A single glutamate stands out at this site: it sits on a helix of the target, a DUF6165 family protein from Alphaproteobacteria, and both chains of the starting antibody Fv converge on it. Nearby lie a hydrophobic patch and several more acidic side chains.

Target: MRLKIDVSPGEVIDKLVILSIKAAHIDAADKLAHVRREMAALEEVVGPVVRGHDALPPLIAELREINQALWDIEDALRVHEGKADFGPDFVARARLVYQTNDRRAAVKAKINDLLGSDIAEQKAYSV

Starting Fv: VH: QVQLVQSGAEVKKPGSSVKVSCKASGGTSKYMAISWVRQAPGQGLEWMGGIRFFSGKTNYAQKFQGRVTITADESTSTAYMELSSLRSEDTAVYYCAREGYDFFGVWLGVWGQGTTVTVSS VL: QSVLTQPPSVSEAPRQRVTISCSGSSSSIGRLDINWYQQLPGKAPKLLIYYNDRRPSGVSDRFSGSKSGTSASLAISGLQSEDEADYYCAAYDFSLRAFVFGGGTQLTVL

Every structure and every change in binding described here is computed, not measured. Numbering runs sequentially along each chain, and each mutant is compared with its parent, the best design up to that point.

## Mutant 1

The predicted affinity conferred by VH Tyr31Asp, VH Trp107Phe and VL Arg31Thr falls far below the parent's. In the parent, VH Tyr31 in CDR-H1 rests against target Asp54 and Ala55, VL Arg31 lies against target His25, and VH Trp107 makes no consistent contact. The mutant cannot be placed reliably. An aspartate beside target Asp54 could be repelled, but any of the three substitutions may contribute.

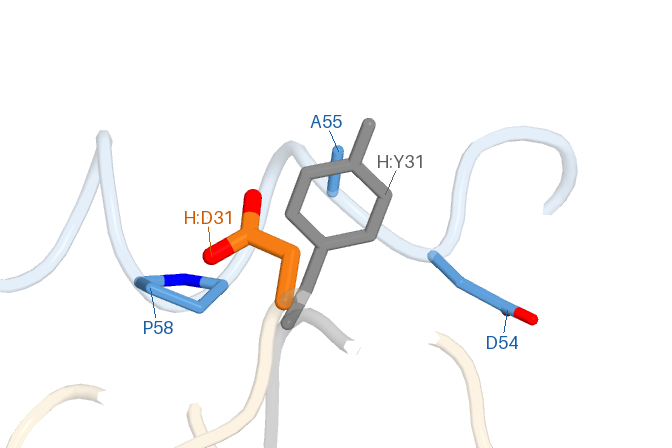
VH Tyr31Asp near target Asp54, Ala55 and Pro58, with the old side chain gray, the new one orange and target residues blue. The close-ups each come from a single predicted structure, whose polar contacts are dashed; the text goes by what most predictions agree on, which may be fewer bonds.

## Mutant 2

Relative to the parent, VH Tyr101Leu, VH Asp102Thr and VL Phe94Gly are predicted to strongly disfavor complex formation. VH Tyr101 in CDR-H3 covers target Pro57 and Ala61, while VL Phe94 in CDR-L3 lies along target Arg64, Glu65 and Gln68. Removing VH Asp102 should relieve repulsion from target Glu43, yet no dependable pose emerges. Losing two contacting rings plausibly outweighs that relief.

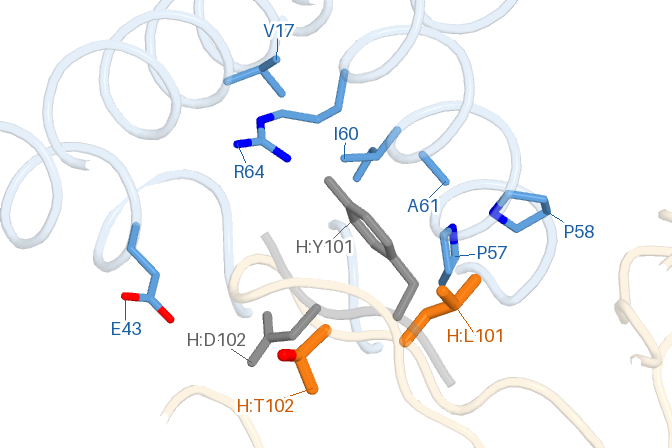
VH Tyr101Leu and Asp102Thr, overlaid on the parent's pose, with target Glu43, Pro57 and Ala61.

## Mutant 3

With VH Tyr31Asp, VH Gly100Asp and VL Arg31Thr, modelled recognition of the target is much poorer. The binding mode is again uncertain. VH Gly100 has no steady contact, though replacing it could strain CDR-H3. The two substitutions shared with mutant 1 are the common suspects, and all three make the Fv more negative against an acidic surface.

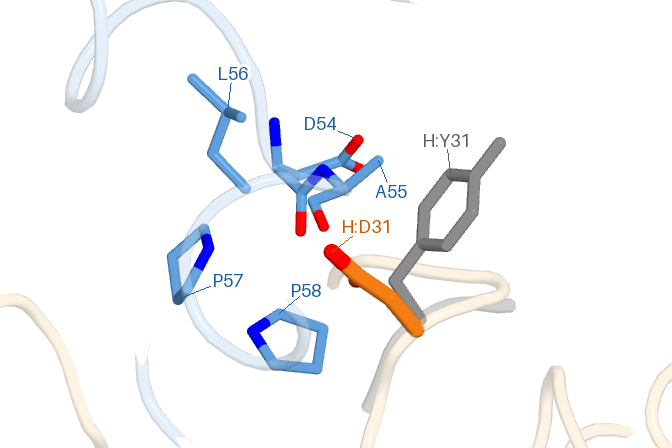
VH Tyr31Asp, overlaid on the parent's pose, beside target Asp54, Ala55 and Pro58.

## Mutant 4

For VH Phe104Trp, the computed verdict is essentially no difference. The indole sits against target Met39 and Glu43, just as the phenyl ring does. There seems to be room for a larger side chain here, but the extra bulk finds no new partner.

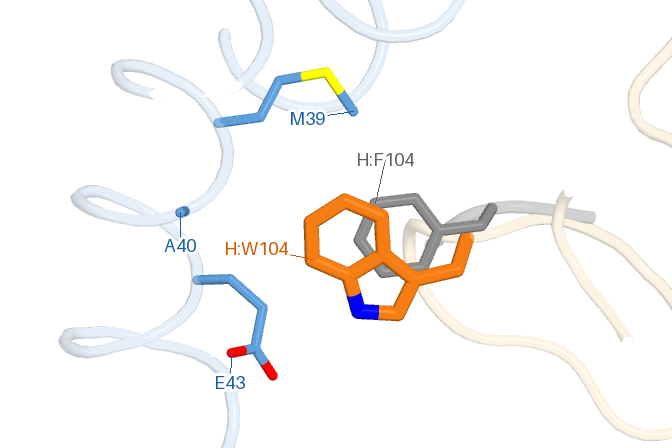
VH Phe104Trp beside target Met39, Ala40 and Glu43.

## Mutant 5

The expected affinity with VL Arg97Lys roughly equals the parent's. Lysine keeps the CDR-L3 contact with target Glu65 and avoids the arginine's close approach to target Arg103, while VH Ser29 gains packing against target Asp54. That like-charge pairing apparently costs little, and the parent stays.

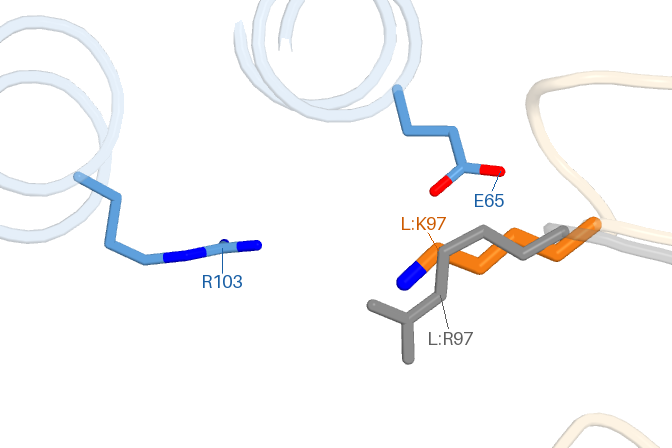
VL Arg97Lys with target Glu65 and Arg103.

## Mutant 6

Together, VH Arg52Tyr, VH Tyr101Ile and VL Gly30Ser leave predicted complex formation about unchanged. Position 52 in CDR-H2 trades its salt bridge to target Glu65 for a glancing contact with target Ala61. VH Ile101 still covers target Pro57 and Ala61, and VL Ser30, like the glycine, only brushes target Ala24. A new salt bridge from VL Arg54 to target Glu43 may offset the lost one.

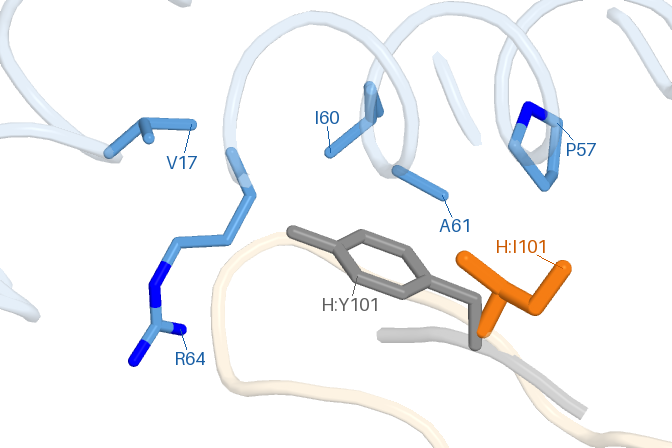
VH Tyr101Ile among target Pro57, Ile60, Ala61 and Arg64.

## Mutant 7

In the mutant carrying VH Arg52Leu, VL Gly30Leu and VL Phe94Leu, predicted recognition drops sharply. No trustworthy pose remains. The VH Arg52 salt bridge is also missing in mutant 6, so its loss alone is an unlikely explanation. Leucine may cover target Arg64, Glu65 and Gln68 less well than the flat ring of VL Phe94, or be too bulky beside target Ala24.

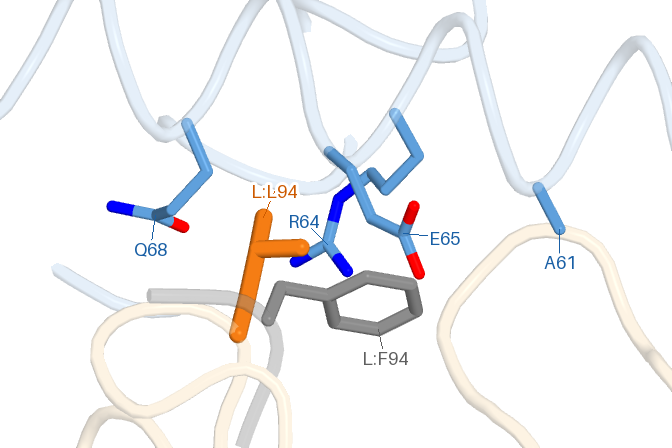
VL Phe94Leu, overlaid on the parent's pose, against target Ala61, Arg64, Glu65 and Gln68.

## Mutant 8

VL Tyr92Phe comes out worse in the prediction. The tyrosine both packs against target Glu65 and hydrogen-bonds to it, whereas phenylalanine hardly reaches it. The salt bridge from VL Arg54 to target Glu43 appears again without rescuing the design. Since only a hydroxyl is removed, I infer that it matters for holding the ring against the glutamate.

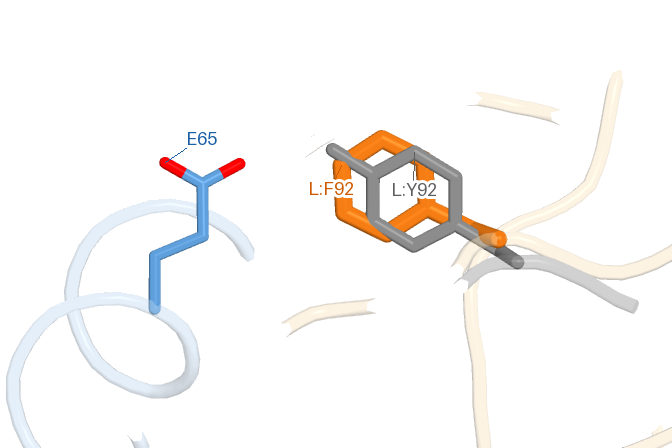
VL Tyr92Phe beside target Glu65.

## Mutant 9

Affinity with VH Ser29Gly, Tyr31Ser and Phe103Gln is predicted to trail the parent's by a wide margin. In the parent, VH Phe103 nestles among target Ile13, Leu16, Glu43, Val46, Val50 and Ile60, a largely hydrophobic pocket ill suited to a polar amide. The other substitutions remove the VH Ser29 hydrogen bond to target Asp54 and the neighboring tyrosine ring. With no reliable pose, these effects cannot be separated.

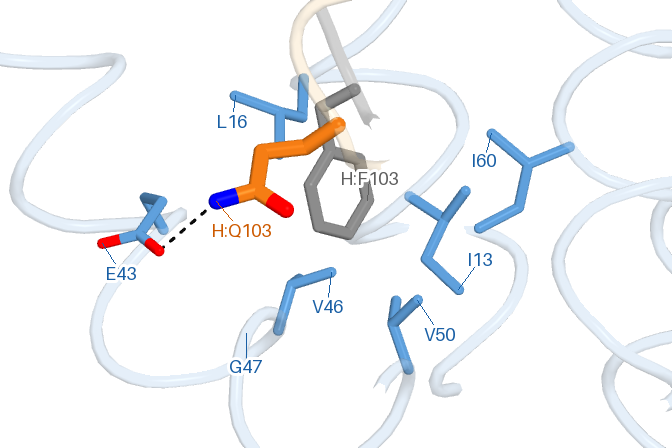
VH Phe103Gln among target Ile13, Leu16, Glu43, Val46, Val50 and Ile60.

## Mutant 10

Against the parent, VH Tyr31Ala, VH Phe104Tyr and VL Tyr51Trp are expected to disfavor the complex. VH Ala31 keeps target Asp54 and Ala55 and adds Pro58. VH Tyr104 retains target Met39 and Glu43, now with a hydrogen bond to the latter. VL Trp51 in CDR-L2 firms up a marginal contact with target Arg36, and VH Phe54 reaches target Leu59. These apparent gains do not explain the decline.

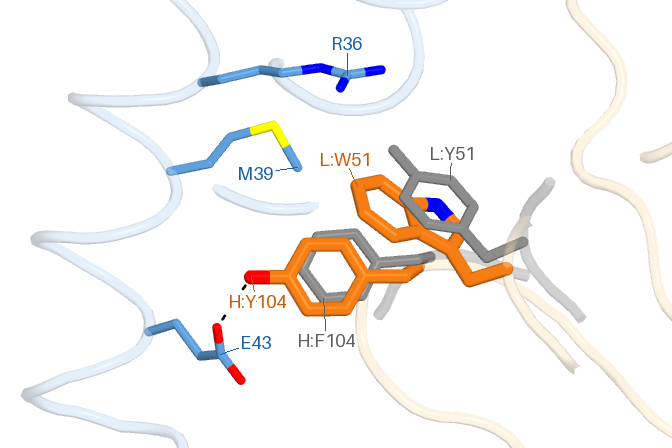
VH Phe104Tyr and VL Tyr51Trp with target Arg36, Met39 and Glu43.

## Mutant 11

In the VH Val106Ile mutant, computed recognition of the target is better. The valine in CDR-H3 has no consistent target contact, and isoleucine just grazes target Ala61. So light a touch hardly explains the gain; the extra carbon may instead help seat the loop. This mutant becomes the parent.

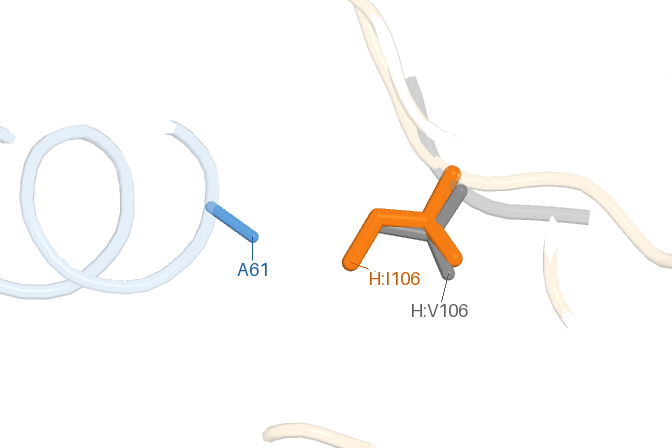
VH Val106Ile near target Ala61.

## Mutant 12

For VH Ser55Asn, Phe104Leu and Gly105Ala, the prediction is better than for the Ile106 parent. There, VH Phe104 lies against target Leu16, Ser20, Met39 and Glu43. Leucine instead packs against target Arg64 and hydrogen-bonds to it through the backbone. VL Phe94 picks up target Ala61 as VH Tyr101 releases it, and VH Phe103 loses target Gly47.

VH positions 55 and 105 make no steady contact before or after, though alanine could stiffen CDR-H3. The loop seems to settle differently, but no single substitution can take the credit. All three are carried forward.

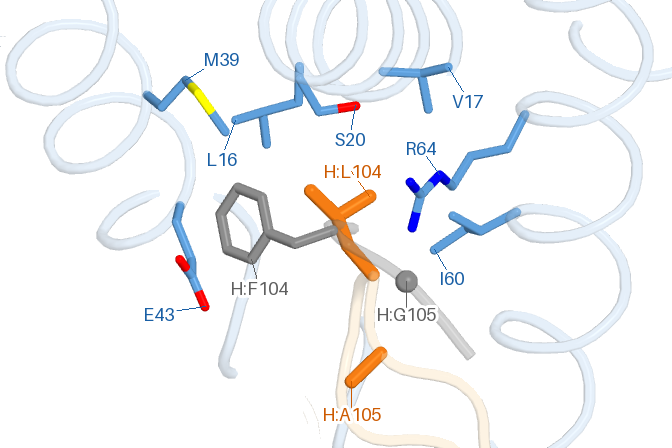
VH Phe104Leu and Gly105Ala with target Leu16, Ser20, Met39, Glu43 and Arg64.

## Mutant 13

The modelled affinity conferred by VH Arg52Trp, VH Tyr101Ser and VL Phe94Leu lies far below the new parent's. The pose becomes indeterminate. At stake are the VH Arg52 salt bridge to target Glu65, the VH Tyr101 ring on target Pro57 and Pro58, and the broad footprint of VL Phe94. As in mutants 2 and 7, replacing that phenylalanine accompanies a large loss, though never on its own.

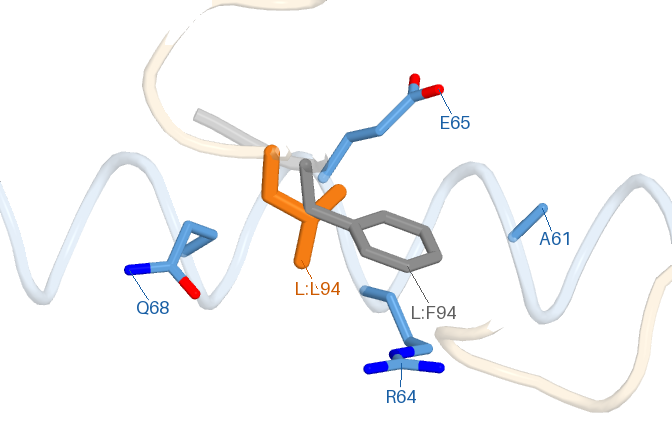
VL Phe94Leu, overlaid on the parent's pose, with target Ala61, Arg64, Glu65 and Gln68.

## Mutant 14

Relative to the parent, VL Ser95Gln is predicted to hinder complex formation. Both side chains hydrogen-bond to target Asp72, but with glutamine the adjacent VL Phe94 loses target Gln68. VH Lys57 also switches its salt bridge from target Glu62 to Glu65, and VH Phe54 meets target Leu59. The longer side chain probably keeps its bond by nudging CDR-L3 out of place.

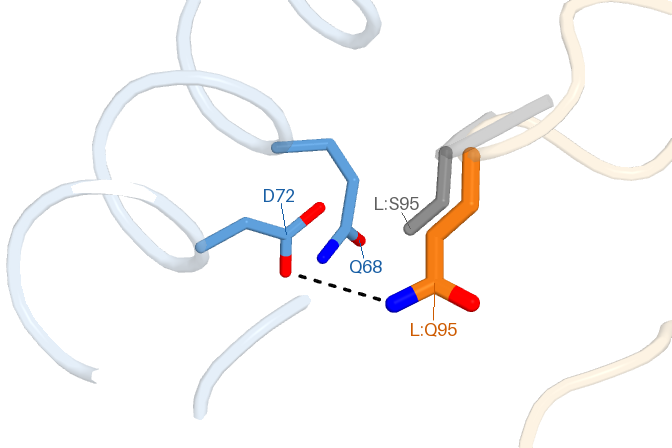
VL Ser95Gln with target Gln68 and Asp72.

## Mutant 15

With VH Phe103Trp, VL Tyr92Lys and VL Arg97Tyr, predicted recognition is far poorer. VH Trp103 keeps target Leu16, Glu43, Val46 and Val50 and gains a hydrogen bond to Glu43, but loses Ile60. VL Lys92 replaces the tyrosine's packing and hydrogen bond at target Glu65 with a salt bridge, while VL Tyr97 only skims target Glu65 and Ala69.

VH Tyr31 gains target Pro58 and Leu59 and VH Arg52 gains target Glu62, but VH Ser29 loses its hydrogen bond to target Asp54. The new polar bonds seem a poor exchange for the lost fit.

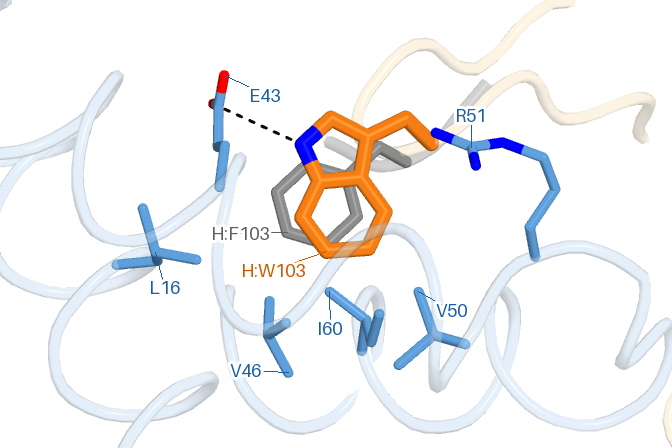
VH Phe103Trp among target Leu16, Glu43, Val46, Val50 and Ile60.

## The resulting design

The best design is mutant 12, carrying VH Ser55Asn, Phe104Leu, Gly105Ala and Val106Ile. It is predicted to bind far better than the starting Fv, with moderate confidence in the interface.

Final Fv: VH: QVQLVQSGAEVKKPGSSVKVSCKASGGTSKYMAISWVRQAPGQGLEWMGGIRFFNGKTNYAQKFQGRVTITADESTSTAYMELSSLRSEDTAVYYCAREGYDFLAIWLGVWGQGTTVTVSS VL: QSVLTQPPSVSEAPRQRVTISCSGSSSSIGRLDINWYQQLPGKAPKLLIYYNDRRPSGVSDRFSGSKSGTSASLAISGLQSEDEADYYCAAYDFSLRAFVFGGGTQLTVL

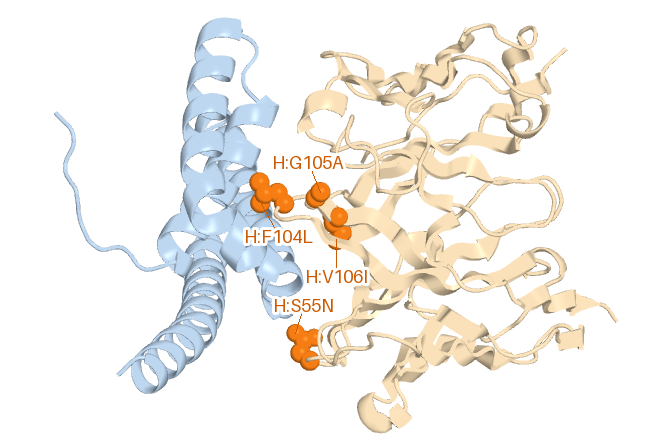
The final complex, with the target pale blue, the Fv pale orange and side chains that differ from the start as orange spheres.

## What the target wants

The predictions favor phenylalanine at VH 103, in the pocket formed by target Leu16, Val46, Val50 and Ile60, and at VL 94, along target Ala61 to Gln68, although neither is tested alone. Single substitutions support a hydroxyl-bearing ring at VL 92 for target Glu65, a short hydrogen-bond donor at VL 95 for target Asp72, and isoleucine at VH 106. Leucine at VH 104, with alanine next to it, accompanies a favorable engagement of target Arg64.

Around this core, the final model pairs VH Arg52 with target Glu65, VH Lys57 with target Glu62, VH Asp102 with target Arg51 and VL Asp33 with target Arg64, while VH Ser29 hydrogen-bonds to target Asp54. VL 97 accepts arginine or lysine, and VH 101 appears to tolerate isoleucine as well as tyrosine.

The predictions argue against removing the VL 92 hydroxyl or lengthening VL 95 to glutamine. More tentatively, they discourage an acid at VH 31 and trading the snug rings at VH 103 and VL 94 for other shapes, even when a new polar bond is on offer.